# Redesigning an antibody Fv against a phage head-tail connector protein

## The starting design and how it sits

The target is a head-tail connector protein from *Paenibacillus larvae*; the sequence shown may be one domain of it. The binder is an antibody Fv, a heavy-chain and a light-chain variable domain. Residues are numbered straight along each chain as shown, not by an antibody scheme.

Target sequence: GDQTLSTLLESAKEYLANTGVKESNNYLYKLAVMVWVSIYYEMDDRTLDKLKQSLQTMILQLREVPAT

Starting binder sequence: VH: EVQLQESGPSLVKPSQTLSLTCSVTGVSITTRDWNWIRKFPGNKFEYMGYIDNAGWTNYNPSLKSRISFTRDTSKNQFYLKLNSVTTEDTATYYCAIQPEMIWGAGTTVTVSS VL: DVVMTQSPVSLPVSLGDQASISCRSSQSLVTTNGNNNLHWFLQKPGQSPKLLIYKASNRYSGVPDRFSGSGSGTDFTFKISRVEAEDLGVYFCFQSLTLPLTFGGGTKLEIK

A model of the two together, with the target as the first chain:
Amino acid sequence: GDQTLSTLLESAKEYLANTGVKESNNYLYKLAVMVWVSIYYEMDDRTLDKLKQSLQTMILQLREVPAT
Amino acid sequence: EVQLQESGPSLVKPSQTLSLTCSVTGVSITTRDWNWIRKFPGNKFEYMGYIDNAGWTNYNPSLKSRISFTRDTSKNQFYLKLNSVTTEDTATYYCAIQPEMIWGAGTTVTVSS
Amino acid sequence: DVVMTQSPVSLPVSLGDQASISCRSSQSLVTTNGNNNLHWFLQKPGQSPKLLIYKASNRYSGVPDRFSGSGSGTDFTFKISRVEAEDLGVYFCFQSLTLPLTFGGGTKLEIK
Repeated sequence: GDQTLSTLLESAKEYLANTGVKESNNYLYKLAVMVWVSIYYEMDDRTLDKLKQSLQTMILQLREVPAT
Repeated sequence: EVQLQESGPSLVKPSQTLSLTCSVTGVSITTRDWNWIRKFPGNKFEYMGYIDNAGWTNYNPSLKSRISFTRDTSKNQFYLKLNSVTTEDTATYYCAIQPEMIWGAGTTVTVSS
Repeated sequence: DVVMTQSPVSLPVSLGDQASISCRSSQSLVTTNGNNNLHWFLQKPGQSPKLLIYKASNRYSGVPDRFSGSGSGTDFTFKISRVEAEDLGVYFCFQSLTLPLTFGGGTKLEIK
């Protein structure tokens, strides 16, 4: 239901934040969230691998160098 | 301060499994991506892959069936296993954090009879 | 895989000279958001690699302003305006556009 989808969207955002990607209105950020959610539902190993590779490519492009 | 330190054997015999540990301080391995990179004699680097903040892995296809990464979040460590090593696996092995690209000092592994 | 070609292989300089290192990629490293996914690091003997320049032209925290990077697409340049003894080592470029990450062959900066 709506609560389940909302929980997945929050988890995607938390996952991305943990990689160093801040939430934004950037189109690529929104796509990364949707890809993360797609990974959660994916059962085929080859499709899963491709989705994970796509997500990593988006993360590489979206990351900022965090202050230490 | 974020620090990474590699540890493991300096000598491994051909056909054995190389096992390395990266110990991390200053940040939790449940954040960022945690990478293994090796440097061959002659200044040639090879990216081996990563284990991410959720424990998902991605491996360089050149190493596909021989390599695996795991982690222990309670010890804040992540691990490399490389099966069926040959002398061509002789290299200095580094762990690294992205996106900051902070590297460990590296550990040199020689594969020899 | 993206092939990274770095030149020169060795760069002998006198202290105080300007140094210039070239890195070329087999495909464009620019993404649709305008970022150049090309980075530079230095490895001194017996030390861990240290990031110097990220995204082609941004100095990493604590890196002196005598270090700079420029270029876009497939052609990138790293410069040291006045070489100091502490700058000796091997400089590498690498790309982060796509996995696997790939690296240049290195440029050894040495005092002649």

Nothing here is measured: a structure prediction model supplies the complexes, and each substitution's effect comes from comparing its scores for the interfaces.

In the starting model, the heavy chain covers the target's helices. Heavy-chain W56 lies against target Y15, I39 and K52, while heavy-chain D52, N53 and A54 gather around target Y15. Heavy-chain R32 pairs backbone to backbone with target N18, heavy-chain Y50 hydrogen-bonds to target Q56, and heavy-chain D33 forms a salt bridge with target R63. The light chain takes the neighboring edge: its L99 rests on target Q56 and L60, its T31 on target Q61, and its Y54 and Y60 on target V65, in the loop that ends the chain.

## The helix face, from N18 to L60

Round 1 is heavy-chain T31→K, in CDR-H1. The threonine only grazes target N18. The calculation finds the interface essentially unchanged, so the working design stays as it is. Lysine touches N18 just as lightly. A side chain with so little contact probably has little to lose, even when a charge is added.

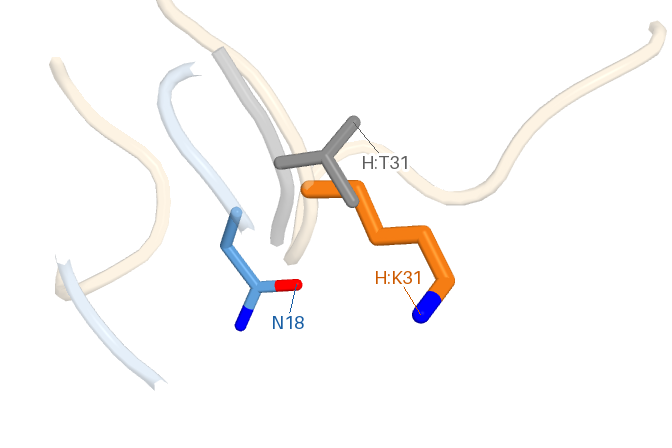
Heavy-chain T31→K near target N18, with the old side chain in gray, the new one in orange and the target in blue. Dashes in these pictures mark polar contacts in a single prediction; the description keeps to bonds found in a majority of the models.

Round 2 is light-chain L99→K, in CDR-L3. The leucine packs against target Q56 and L60. The substitution is predicted to impair binding and is not carried forward. The model no longer settles on a convincing placement for the complex, so no new contacts can be read. A likely reason is that a charged lysine is a poor replacement for a nonpolar side chain resting on leucine.

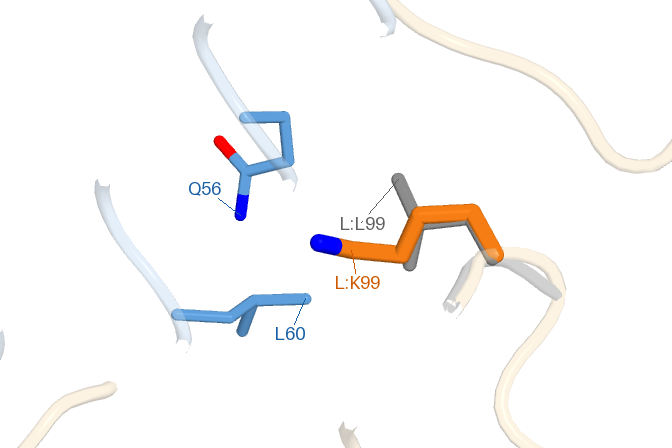
Light-chain L99→K, laid onto the earlier design's pose, with target Q56 and L60.

## The end of the target chain and the light chain

Round 3 is light-chain Y60→R, in CDR-L2. The tyrosine packs on target V65. The modelled interface improves, and R60 joins the working design. The arginine side chain now hydrogen-bonds to the backbone of target T68, and neighboring light-chain S61 gains a backbone-to-backbone hydrogen bond with target A67. The exposed backbone of this loop seems to suit a long, polar side chain that can hydrogen-bond with it.

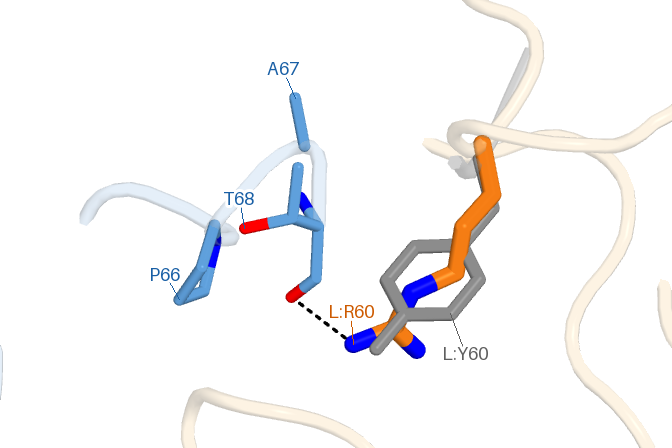
Light-chain Y60→R, with the old binder laid onto the new pose, near target P66, A67 and T68.

Round 4 is light-chain L101→W, in CDR-L3. The leucine has no steady contact with the target. The substitution is strongly disfavored by the calculation, and the working design is kept. No dependable pose emerges with tryptophan. The contacts do not explain so large a loss; tryptophan's much greater bulk may disturb the surroundings, but that is only a guess.

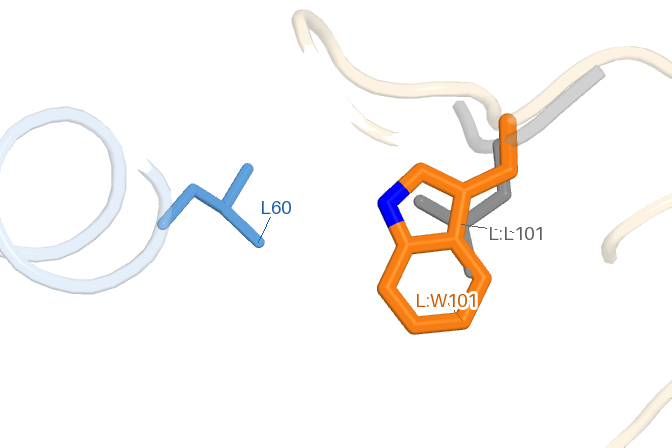
Light-chain L101→W, laid onto the earlier design's pose, with target L60.

## The CDR loops around Y15, N18 and Q61

Round 5 pairs heavy-chain R32→P with light-chain N33→R. Heavy-chain R32 holds the backbone pairing with target N18, while light-chain N33 lightly touches target Q61. Together they are predicted to bind far worse, and neither is kept. The model loses its confident placement of the chains. Proline's rigid backbone could upset the pairing at N18, but the two substitutions were not separated, so the blame cannot be assigned.

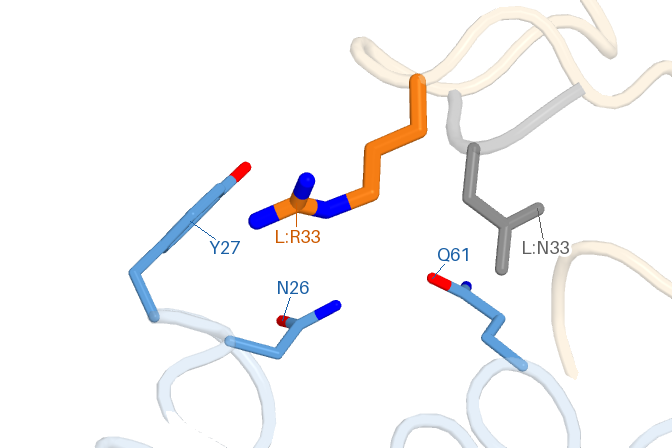
Light-chain N33→R near target N26, Y27 and Q61.

Round 6 is heavy-chain A54→V, in CDR-H2. The alanine packs on target Y15. The score barely distinguishes the two versions, and the working design keeps alanine. Valine still packs on Y15. Elsewhere, the heavy-chain N53 side chain gains a hydrogen bond to the backbone of Y15, while light-chain K55 loses one to the backbone of target R63. One small nonpolar side chain replaces another, which fits the lack of a clear change.

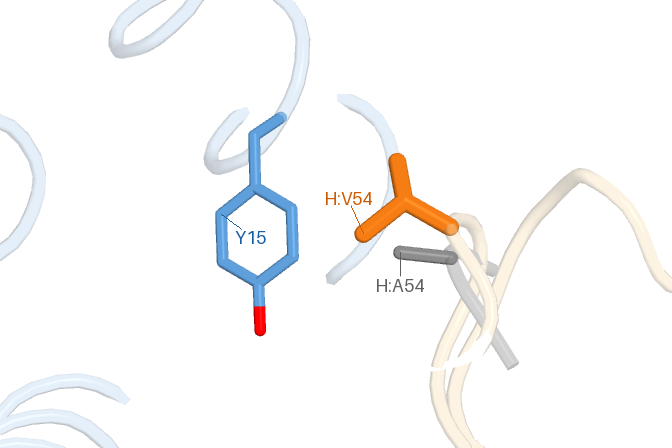
Heavy-chain A54→V near target Y15.

Round 7 combines heavy-chain N53→K with light-chain S61→T. Heavy-chain N53 packs on target Y15 and N18; light-chain S61 pairs through its backbone with target A67 and packs on target T68. The modelled interface deteriorates badly, and both substitutions are dropped. Again there is no trustworthy pose. Lysine is longer than asparagine and charged, and threonine is bulkier than serine, so either could disturb a close contact; the pair does not reveal which matters.

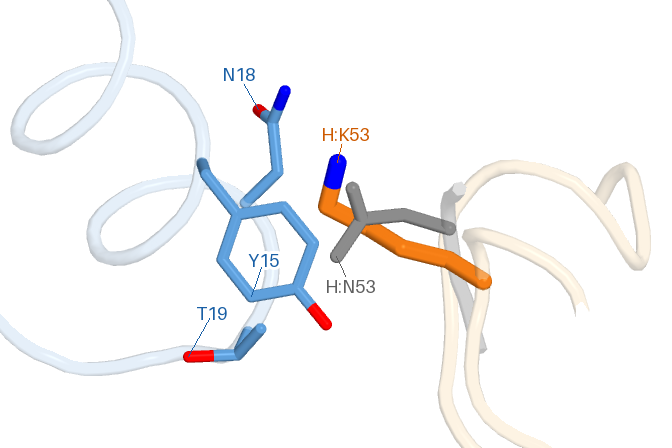
Heavy-chain N53→K near target Y15, N18 and T19.

Round 8 combines heavy-chain T31→K with heavy-chain A54→I. In the current model T31 packs on target N18 and A54 packs on target Y15. The pair is superior by the score and enters the working design. K31 touches N18 only faintly, I54 keeps its contact with Y15, and the heavy-chain R32 side chain gains a hydrogen bond to the backbone of N18. Isoleucine offers more nonpolar surface beside an aromatic ring, a plausible help. T31→K alone made no clear difference earlier, but A54→I was not tested alone, so the credit remains shared.

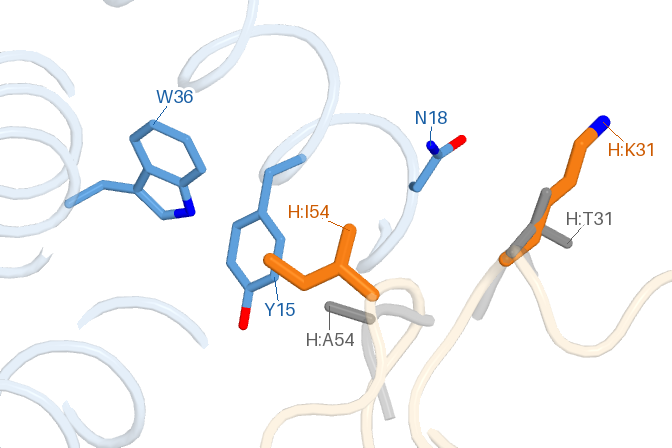
Heavy-chain T31→K and A54→I near target Y15, N18 and W36.

Round 9 combines light-chain T32→V with light-chain S96→A. T32 has no steady target contact, and S96 just brushes target L60. The calculation favors the pair by a large margin, and both are carried forward. V32 now packs on target L28 and Q61, and its own backbone hydrogen-bonds to Q61; A96 still only brushes L60. On the heavy chain, K31 now packs on target N18, I54 reaches target W36, and M101 packs on target V65. Valine's nonpolar side chain suits L28, although the pair leaves the separate contributions unresolved.

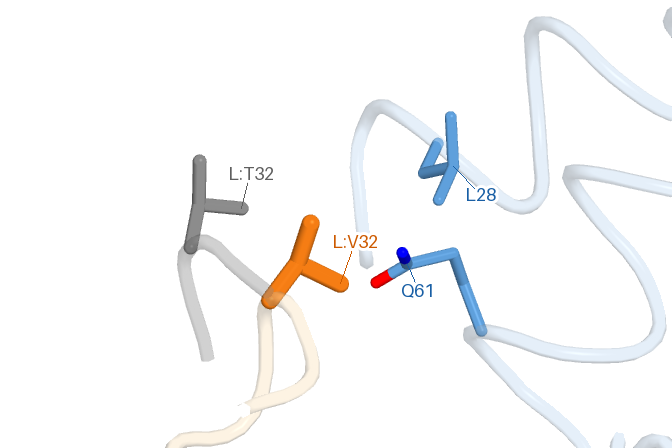
Light-chain T32→V near target L28 and Q61.

## CDR-H3 beside R63 and V65

Round 10 is heavy-chain Q98→M. The glutamine lightly touches target R63. The substitution is predicted to impair binding severely, so Q98 remains. M98 forms a hydrogen bond to R63 through its backbone, yet other contacts disappear: the heavy-chain R32 side chain to the N18 backbone, heavy-chain I54 to W36, and heavy-chain P99 to R63. These wider losses, rather than anything at position 98 itself, offer the likelier explanation.

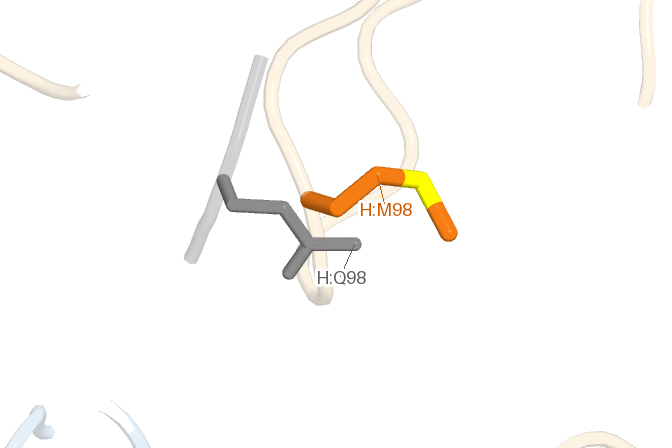
Heavy-chain Q98→M, with the old binder laid onto the new pose and no target residue drawn.

Round 11 is heavy-chain M101→W. The methionine packs on target V65. The two versions are nearly tied by the score, and M101 stays in the working design. W101 has no steady contact with the target, but heavy-chain Q98 now hydrogen-bonds to and packs on target R63. The gain at R63 may offset the loss at V65.

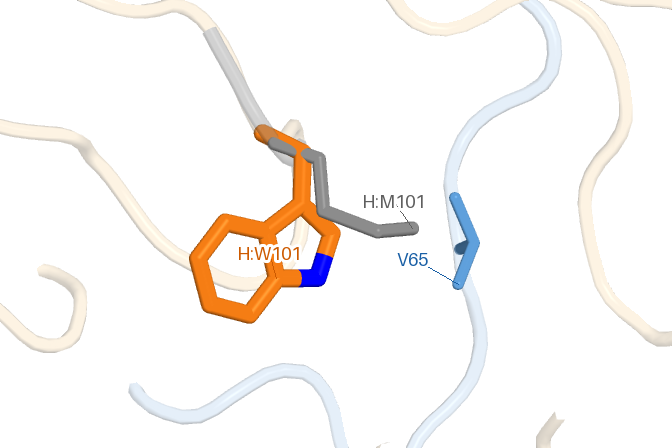
Heavy-chain M101→W near target V65.

## Q56, N18 and the surrounding contacts

Round 12 is heavy-chain Y50→F, in CDR-H2. The tyrosine both packs on target Q56 and hydrogen-bonds to it. The substitution is predicted to improve binding, and F50 enters the working design. The ring still packs on Q56, while heavy-chain N58 takes up a hydrogen bond to the same residue; heavy-chain K31 loses its packing on N18. Phenylalanine lacks tyrosine's hydroxyl but keeps the aromatic ring, and N58 may make up for the lost polar contact.

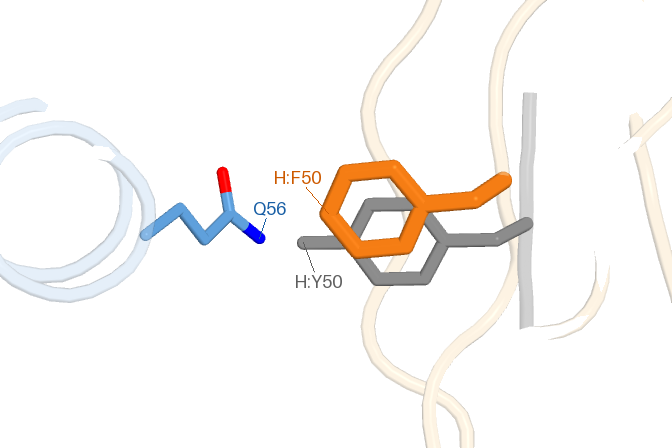
Heavy-chain Y50→F near target Q56.

Round 13 combines heavy-chain R32→M with light-chain R60→E. Heavy-chain R32 contacts target N18 through both its backbone and its side chain. Light-chain R60 hydrogen-bonds through its side chain to the backbone of target P66 and A67, and packs on target T68. The pair is far inferior by the score and is rejected. M32 keeps only the backbone pairing, and E60 scarcely meets T68. Light-chain T31 gains packing on Q61, but heavy-chain I54 loses W36, N58 loses Q56 and M101 loses V65. Both substitutions remove an arginine side chain that was hydrogen-bonding to target backbone, a likely cost that cannot be divided between them.

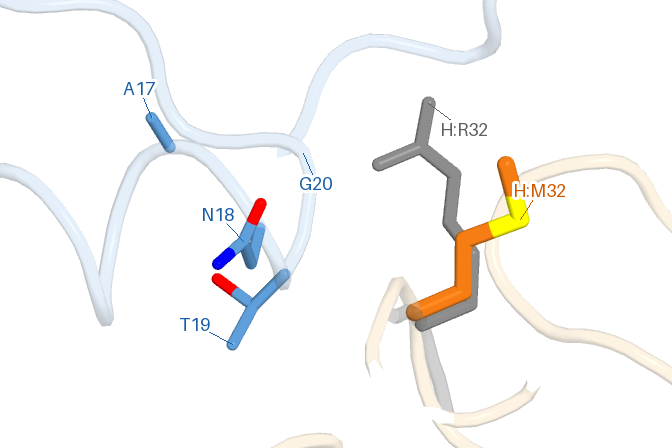
Heavy-chain R32→M near target A17, N18, T19 and G20.

Round 14 is heavy-chain P99→D, in CDR-H3. The proline packs on target R63 and P66. The modelled interface deteriorates, and P99 is retained. D99 still packs on R63 and adds a salt bridge with it, but its contact with P66 is gone. Also lost are the heavy-chain R32 side-chain bond to N18, heavy-chain M101's packing on V65, and the light-chain N37 side-chain bond to the backbone of target L60. The new charge pairing apparently does not repay those losses.

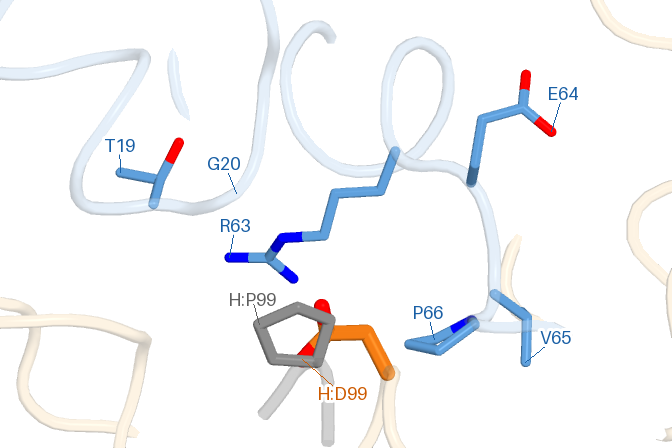
Heavy-chain P99→D near target T19, G20, R63, E64, V65 and P66.

Round 15 combines heavy-chain W56→Y with heavy-chain Q98→E. W56 packs on target Y15, W36, I39 and K52; Q98 barely reaches target R63. The pair is predicted to bind worse, and the working design is unchanged. Y56 has no steady target contact, although E98 forms a salt bridge with R63. Heavy-chain K31 and light-chain T31 and L99 gain packing on N18, Q61 and Q56 respectively, while the heavy-chain R32 side chain loses N18 and N58 loses Q56. Tyrosine's smaller ring system may not replace tryptophan's broad contact, though the round does not isolate that effect.

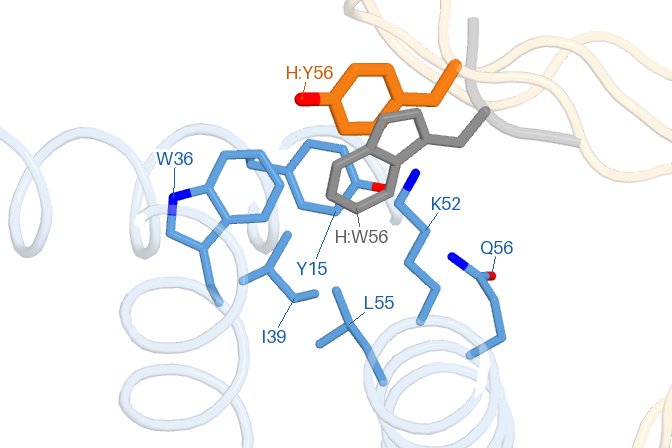
Heavy-chain W56→Y near target Y15, W36, I39, K52, L55 and Q56.

Round 16 combines heavy-chain R32→Y with light-chain N33→D. R32 again holds target N18 through backbone and side chain, and light-chain N33 hydrogen-bonds to target N26. The calculation disfavors the pair, and neither substitution is adopted. Light-chain D33 keeps its bond to N26. Heavy-chain Y32 keeps the backbone pairing but not the side-chain bond; heavy-chain M101 also loses V65, and light-chain V32 loses its packing on Q61. Losing arginine's polar reach is a reasonable suspect, not an isolated cause.

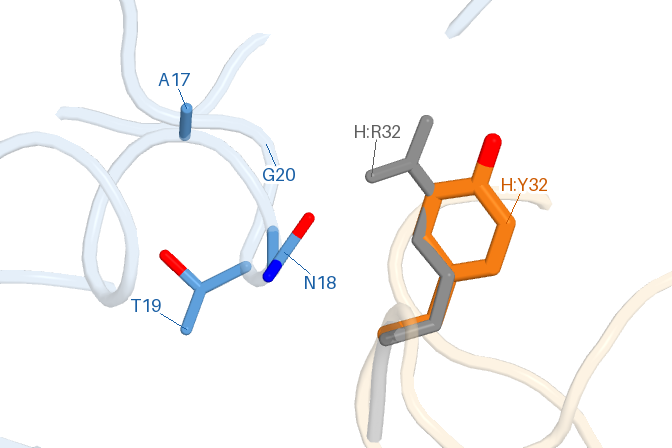
Heavy-chain R32→Y near target A17, N18, T19 and G20.

## The overall best design

The best design is the working design from round 12. It carries heavy-chain T31→K, Y50→F and A54→I, with light-chain T32→V, Y60→R and S96→A. It is predicted to bind far better than the starting design, and its modelled interface is confident.

Best binder sequence: VH: EVQLQESGPSLVKPSQTLSLTCSVTGVSITKRDWNWIRKFPGNKFEYMGFIDNIGWTNYNPSLKSRISFTRDTSKNQFYLKLNSVTTEDTATYYCAIQPEMIWGAGTTVTVSS VL: DVVMTQSPVSLPVSLGDQASISCRSSQSLVTVNGNNNLHWFLQKPGQSPKLLIYKASNRRSGVPDRFSGSGSGTDFTFKISRVEAEDLGVYFCFQALTLPLTFGGGTKLEIK

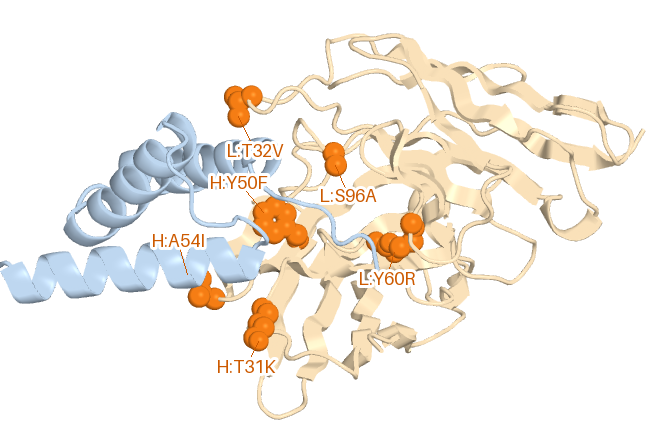
The whole final complex, with the target in pale blue, the binder in pale orange and the changed side chains as orange spheres.

## What this target wants from a binder

The predictions favor a broad nonpolar and aromatic surface over the helices. Heavy-chain W56 covers target Y15, W36, I39 and K52, and the one round that replaced it fared worse, though in company with Q98→E. At heavy-chain 54, a small nonpolar residue is tolerated, while isoleucine appears in a favored pair. At heavy-chain 50, an aromatic ring against target Q56 matters more than the hydroxyl, provided a neighbor such as N58 can supply a polar contact. Light-chain L99 is best left nonpolar, and valine at light-chain 32 suits target L28 and Q61, with some credit possibly due to S96→A.

The polar needs are more local. Heavy-chain R32 serves target N18 through backbone and side chain; every replacement tried there lost ground, but always alongside another substitution. Light-chain R60 suits the exposed backbone at the end of the target chain. Tyrosine there did less well, and glutamate came in a pair that fared far worse.

Near target R63, heavy-chain D33 already provides an acidic partner. Adding another acid at heavy-chain 99 is disfavored, and one at 98 did not rescue its pair. Proline at 99 and glutamine at 98 are the safer choices, while heavy-chain 101 accepts methionine or tryptophan with little difference. The predictions also advise against a lysine at light-chain 99 or a tryptophan at light-chain 101, and suggest caution with changes at heavy-chain N53 and light-chain S61.